The target is the sulfotransferase domain-containing protein of Marinobacter vinifirmus.

Target sequence: MANIFEKLFAMKAMIMNQNIPELAEQFDKPLFIWIRRDPIFNIQSALEARKRQYGDINTWYSFKIKEYPHLKDLDPLESVAGQIAAINRSVEQGIAALPEHKKLVVQYEDFCQRPEYYYNEITRRLVEQGGVRAEQVPEYSGEVSFSNTNRWRLEEYSQGDAERVYEAVTTGKE

Starting minibinder sequence: MEFYSDNPTQIEPSDDGKPEKIKEILKKYVKNIDLKSSVFVLVHDSDIDDDEPFEKLLSILENLS

Co-folded model of the target and the binder:
């Protein structure tokens, strides 16, 4: 009998967020998981990374997305809010045309409360694609829940400022 | 089932999204990958620095191995 075990590869594909259509053409059996989070905590993390890596919240951190030239010299909060918004738009647009069994949106806050639900949603999609056999899917044995890490820590900006700036960026108003 | 994971946040950004470049990046981080026969879970996360959401997701997927 030939070995028919499938290989499962999981990757945080942050640098490929603006290339999902091209990436999807490279795999027979992809599952694109978009982990969403309240964006103000994505913004906080990015600003904290600027400070940690460069000692300066004005210095761009991470991948220079195609919007970088228009964002790089803005106030740091506006710059990062634009960065996060652009990434979210690119992922949303990139997965829009994919069939349901090749994509899954995971809301981080909900995932932390009920990880078994998302395990079942993920494994169902893997089985539907034929990459994992149903009899090979173990019963869930992981954590019942996780503590989420959504806590505002920055001193340079209030949480309300981050909320207002992100809303302005996502509505397209200047 | 063999389970593999990677977090390529240390990959230098590329301005070139051509398919050959995408394959080059994937091959750099995954040996012996067969892009046509492997099952891939591709996690797109707007959290460009905090890996905790990805790591929590991985922890439940490791039940598959």
């Amino acid at each position: 009998m030939a070995n028919i075990f499938e290989k499962l590869f999981a990757m945080k594909a942050m640098i490929m967020n603006q290339n999902i259509p091209e990436l999807a053409e490279q795999f027979d059996k992809p599952l694109f998981i978009w982990i969403r989070r309240d964006p103000i905590f994505n913004i906080q993390s990015a600003l904290e990374a600027r400070k940690r890596q460069y000692g300066d919240i004005n210095t761009w951190y991470s991948f220079k997305i195609k919007e970088y030239p228009h964002l790089k010299d803005l106030d740091p909060l506006e710059s990062v809010a634009g960065q996060i918004a652009a990434i979210n738009r690119s992922v949303e647009q990139g997965i829009a045309a994919l069939p349901e069994h090749k994509k899954l949106v995971v809301q981080y806050e909900d995932f932390c409360q009920r990880p078994e639900y998302y395990y079942n949603e993920i494994t169902r999609r893997l089985v539907e694609q034929g990459g994992v056999r149903a009899e090979q899917v173990p019963e869930y044995s992981g954590e019942v829940s996780f503590s989420n890490t959504n806590r505002w820590r920055l001193e340079e900006y209030s949480q309300g400022d981050a909320e207002r700036v992100y809303e302005a960026v996502t509505t397209g108003k200047e | 089932m063999e389970f593999y994971s990677d977090n390529p946040t240390q990959i230098e950004p590329s301005d070139d999204g051509k398919p050959e470049k995408i394959k080059e990046i994937l091959k750099k981080y995954v040996k012996n990958i067969d892009l046509k026969s492997s099952v891939f879970v591709l996690v797109h996360d707007s959290d460009i620095d905090d890996d905790e959401p990805f790591e929590k997701l991985l922890s439940i997927l490791e039940n598959l191995s």

Every structure and effect on binding described here comes from computation, not experiment.

## Round 1: K23E, F40Y, L42V

Binding-wise, the K23E/F40Y/L42V variant is predicted to be unchanged. Binder position 23 lets go of target Q26, and the shorter V42 no longer reaches target L23, while Y40 preserves the phenylalanine's contacts. The starting design remains the reference, the design to beat.

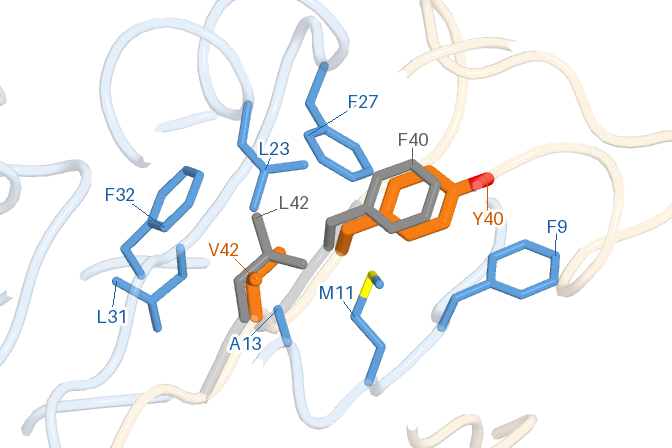
L42V and F40Y near target F9, L23 and F27, with old side chains gray, new ones orange and target residues blue. The close-ups each come from a single predicted structure, whose polar contacts are dashed; the text counts only contacts that most of the models share.

## Round 2: Q10N, S46A

Taken as a pair, Q10N and S46A appear to favor predicted binding. Binder position 46 trades a hydrogen bond to target N88 for packing against N42, I84 and I87, a partly nonpolar patch that plausibly suits alanine. Position 10 has no stable contact either way, though it may still contribute. Both mutations enter the reference.

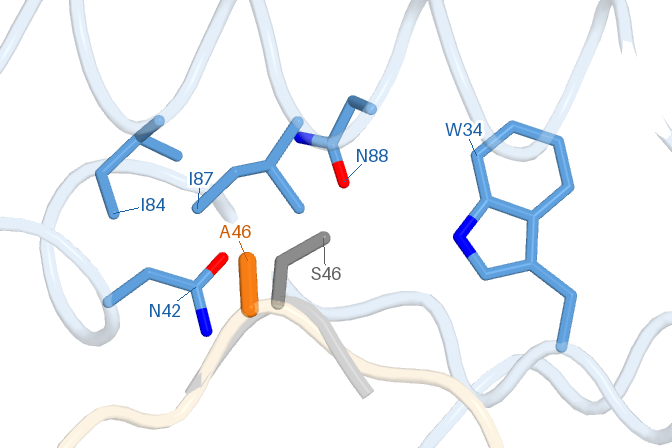
S46A among target N42, I84, I87 and N88.

## Round 3: I33E, N63E

Computationally, the binder carrying I33E and N63E binds comparably to the reference. Position 33 loses hydrophobic contact with target F9, while E63 adds a hydrogen bond to the backbone of target G142. These changes may cancel, and neither is kept.

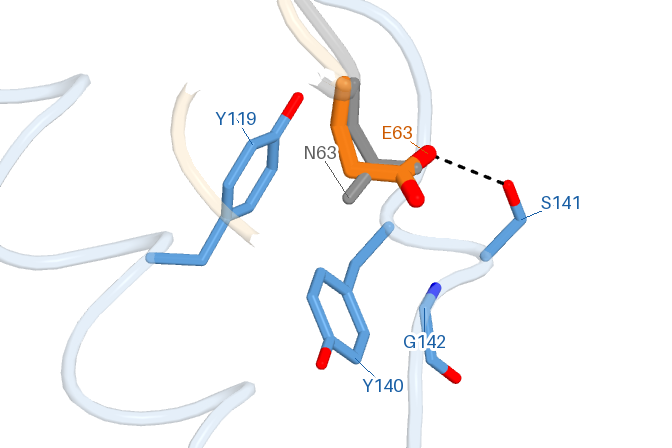
N63E beside target Y119, Y140, S141 and G142.

## Round 4: I11T, H44L

Predicted binding is impaired in the I11T/H44L variant, so it is dropped. Leucine still packs against target I20 and V91 but cannot reproduce histidine's hydrogen bonds to N17 and the A13 backbone. Binder position 11 also moves from target I15 to F63, so the cause is uncertain.

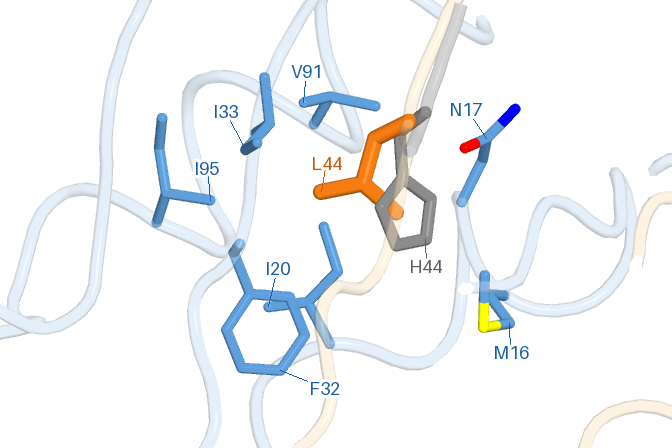
H44L among target N17, I20, F32 and V91.

## Round 5: V43Y, D47S, K56N

Together, V43Y, D47S and K56N appear to disfavor modelled binding and are discarded. S47 forfeits a salt bridge to target R37, and the shorter N56 loses a hydrogen bond to the target's S147 backbone. The pose shifts, and a new hydrogen bond from Y43 to target R37 apparently does not compensate.

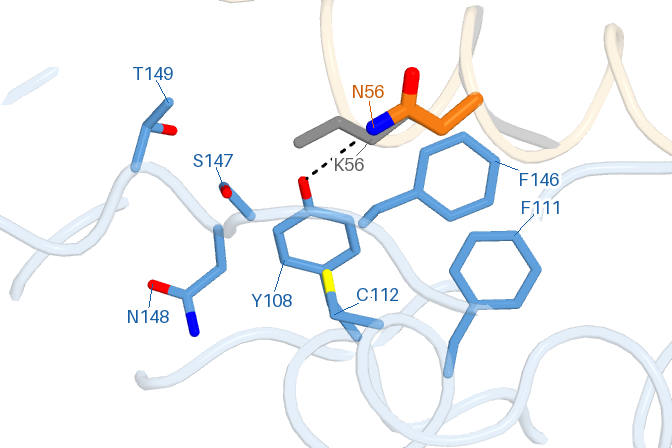
K56N near target Y108, F111, F146 and S147.

## Round 6: E2N, F40T

With E2N and F40T, the binder is computed to bind much like the reference, which stands. N2 adds backbone pairing with target A10. T40 still touches target F9 and F27 and pairs with K29 and L31, suggesting that an aromatic ring is dispensable here.

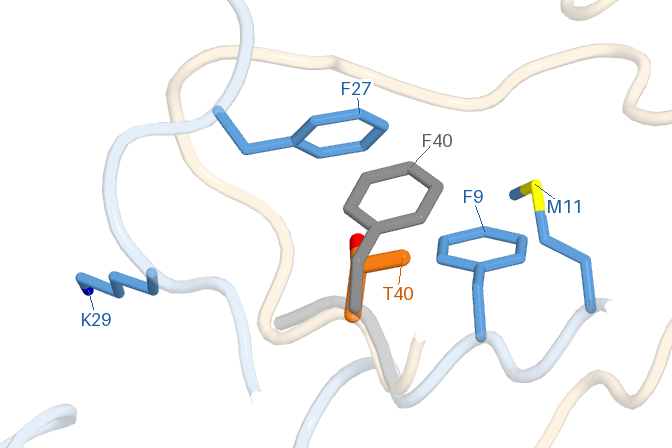
F40T beside target F9, F27 and K29.

## Round 7: D15Y, H44F

Binding-wise, the D15Y/H44F variant is predicted to be improved. F44 gives up histidine's side-chain hydrogen bonds but adds packing against target M14 and F32. Given the leucine result, this pocket may prefer a flat ring. Y15 engages target I15, M16 and N19, where aspartate had no lasting partner. Either mutation could be responsible, and both are carried forward.

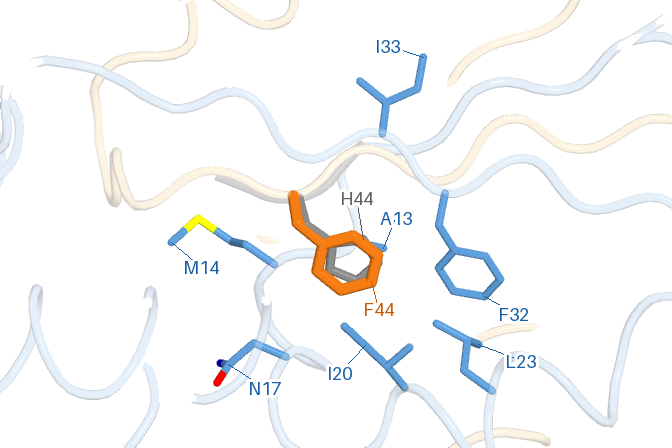
H44F among target M14, N17, I20 and F32.

## Round 8: T9K, L42I

In combination, T9K and L42I appear to weaken predicted binding, and neither is retained. Binder position 9 leaves target M14 and I15 for Q53 and Y61. Isoleucine, which branches closer to the backbone than leucine, gains target P30 but loses A13 and L23. Lost nonpolar packing at either site could matter.

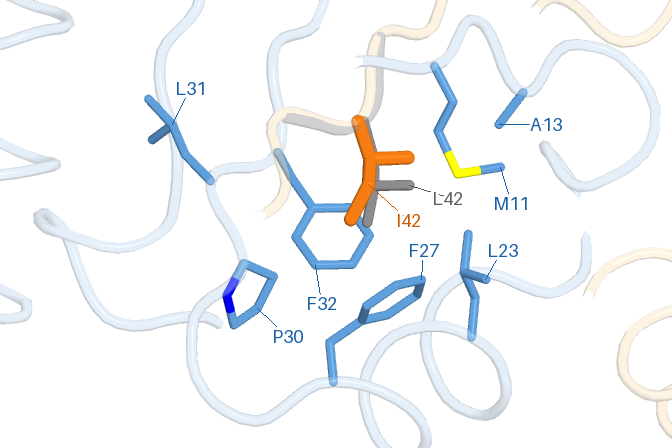
L42I near target A13, L23 and P30.

## Round 9: L35P, F44E

Computationally, the binder carrying L35P and F44E binds far less favorably than the reference and is rejected. E44 forms a salt bridge with target K12 but abandons the I20, F32 and V91 pocket, along with backbone pairing to I33 and I35. The cost of burying a charge is a likely explanation, although P35, which loses target Q26, may share the blame.

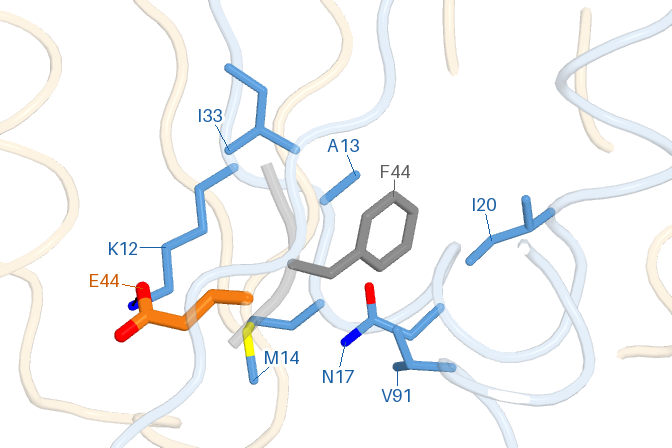
F44E with target K12, I20, I33 and V91.

## Round 10: M1F, L26F, L61W

Modelled binding is impaired for the M1F/L26F/L61W variant, which is set aside. F1 loses target V132, F26 exchanges target L23 and Q26 for M16, and W61 merely keeps target I122. The extra bulk seems to bring little useful packing.

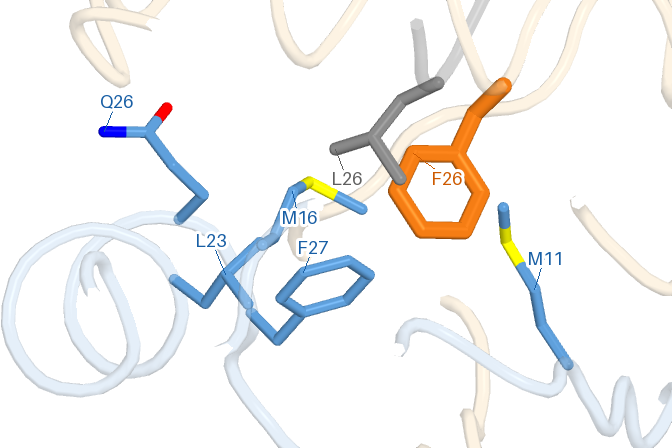
L26F among target M16, L23, Q26 and F27.

## Round 11: T9K, G17L, L42I

As a set, T9K, G17L and L42I appear binding-neutral in the prediction, so the reference holds. Only G17L separates this variant from round 8, suggesting that it offsets that pair's penalty. Leucine keeps glycine's backbone hydrogen bond to target N19 and supplies a side chain that rests against M16 and N19.

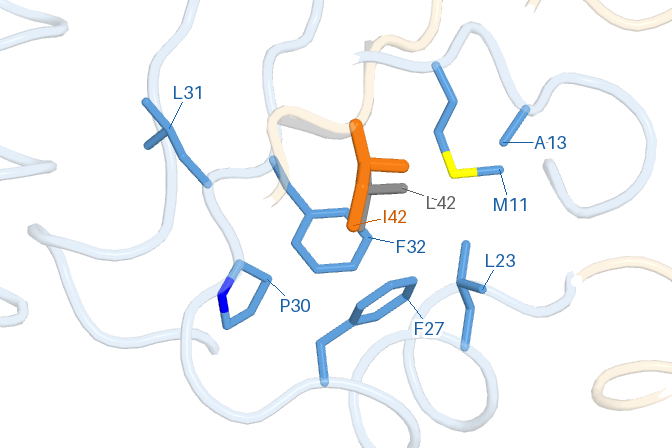
L42I beside target M11, F27, P30 and F32.

## Round 12: V43Y, D49Q

With V43Y and D49Q, the binder is computed to bind less well than the reference, and both are dropped. Neutral Q49 loses the salt bridge to target R52, though it hydrogen-bonds to Y61. Y43 adds packing against target I33. Both V43Y variants also remove an aspartate, so tyrosine's own effect is unresolved.

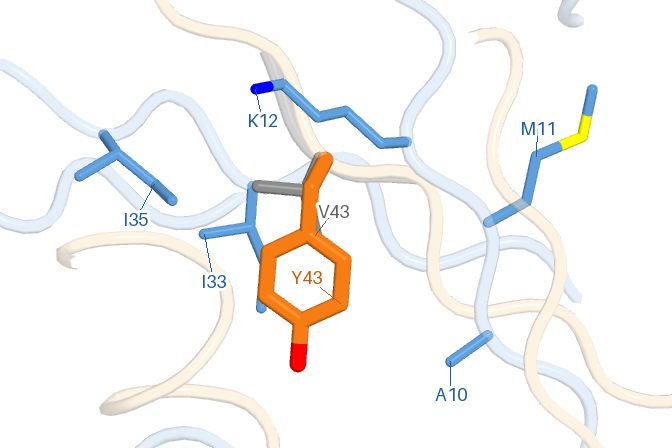
V43Y near target M11, I33 and I35.

## Round 13: Y4W, N7T

Binding-wise, the Y4W/N7T variant is expected to be unchanged, and it is not adopted. Backbone pairing at binder position 4 slides from target L8 and A10 to A10 and K12, and T7 hydrogen-bonds to target K12. Similar slippage occurs without these mutations, so this strand may have alternative alignments.

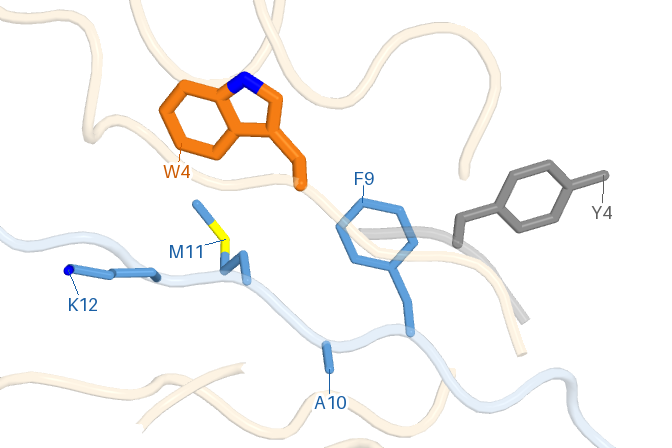
Y4W beside target F9, A10, M11 and K12, with the old binder laid onto the new pose.

## Round 14: E12D, K36R

Taken together, E12D and K36R appear neutral for computed binding, and neither is kept. R36 adds a salt bridge to target D28, while position 12 loses only a glancing contact with target F63. An added charge pair evidently does not guarantee a predicted gain.

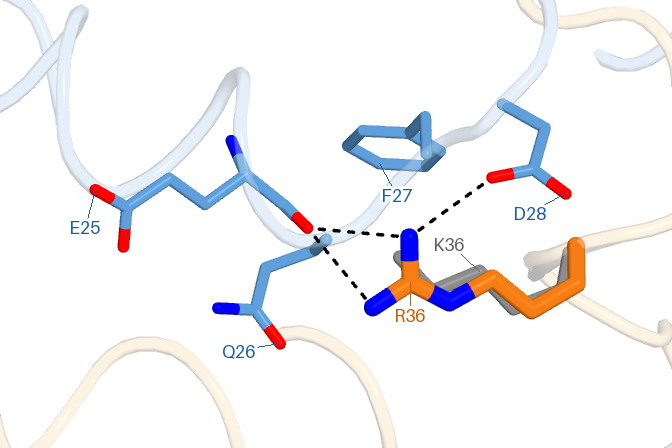
K36R near target E25, Q26 and D28.

## Round 15: G17L, L42I, N63L

Computationally, the binder carrying G17L, L42I and N63L binds more favorably than the reference and replaces it. L17 lies against target N19, and I42 again reaches target P30. L63 sheds hydrogen bonds to target S141 and G142 but stays against Y119 and Y140, whose rings may suit a nonpolar neighbor. Relative to round 11, adding N63L or omitting T9K could explain the gain.

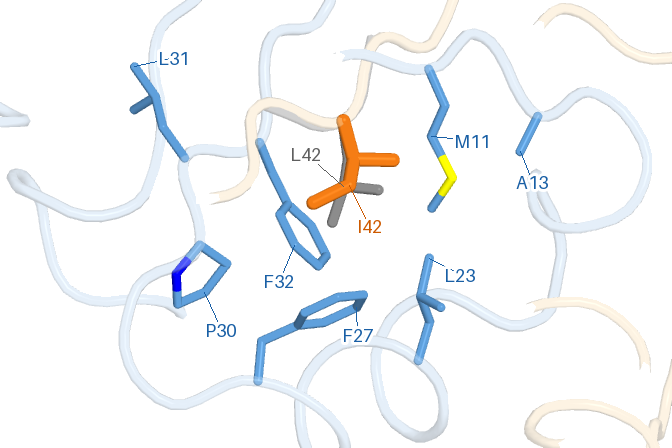
L42I among target M11, F27, P30 and F32.

## Round 16: F40V, L57I

Predicted binding is impaired in the F40V/L57I variant, so the reference stays. V40 loses target F9, which phenylalanine, tyrosine and threonine all touch. I57 exchanges target I33 for V106. Either change could loosen the hydrophobic packing.

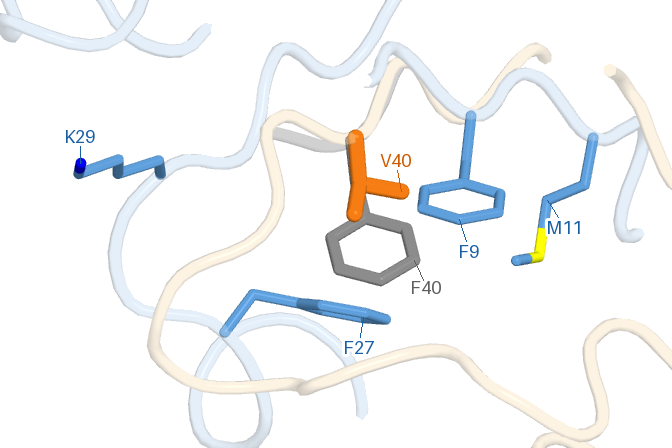
F40V beside target F9 and F27.

## Round 17: I11T, S14T

Jointly, I11T and S14T appear to disfavor modelled binding and are discarded. T14 retains serine's contacts and adds a hydrogen bond to the target's K64 backbone, while position 11 remains marginal. These contacts do not explain the decline, though nearby binder P8 loses target M14 and Y61.

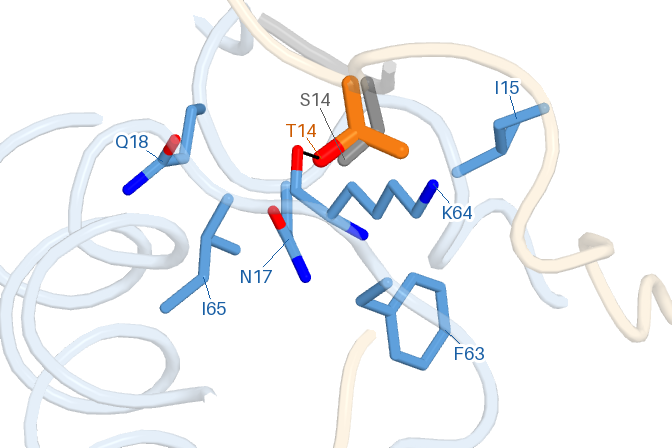
S14T near target I15, F63 and K64.

## Round 18: I11T, S38L

With I11T and S38L, the binder is predicted to bind comparably to the reference, and neither is kept. T11 only grazes the target, and L38 contacts target F9 just as serine does. This hints that I11T is not the main problem in rounds 4 and 17.

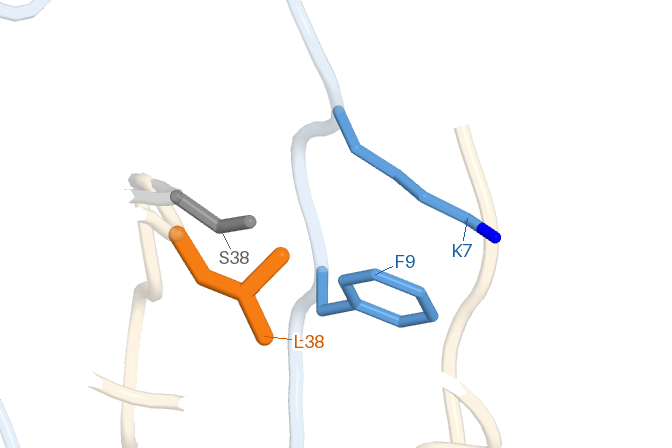
S38L beside target K7 and F9.

## The resulting design

The best design is that of round 15, carrying Q10N, D15Y, G17L, L42I, H44F, S46A and N63L. It is predicted to bind far better than the starting design, with a confidently modelled interface.

Final sequence: MEFYSDNPTNIEPSYDLKPEKIKEILKKYVKNIDLKSSVFVIVFDADIDDDEPFEKLLSILELLS

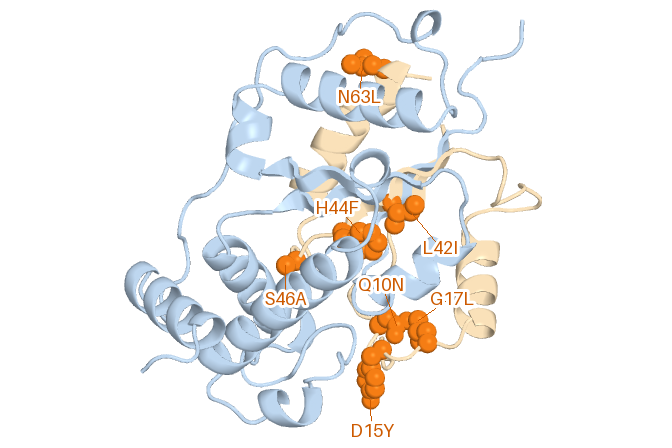
The final complex, with the target pale blue, the binder pale orange and the mutated side chains as orange spheres.

## What this target wants

The predictions favor a hydrophobic binder strand at positions 39 to 44, paired through its backbone with target K7 to M11 on one side and K29 to I35 on the other. The best designs place phenylalanine at 44, against target I20, F32 and V91, and alanine at 46. Position 40 seems to accept several side chains, provided they touch target F9.

Beyond the strand, the favored designs keep acidic residues facing positive charges: binder D45 and D51 with target K12, D47 and D50 with target R37, and D49 with target R52. Nonpolar binder L57, I60, L63 and L64 cover the surface around target F111, Y119 and Y140, while binder Y15 and L17 add loop contacts.

Above all, the predictions argue against a negative charge at binder position 44. They also caution against removing the charges at 47 and 49 or adding bulk that brings no extra packing. Because the mutations come in groups, these preferences for individual positions remain inferences.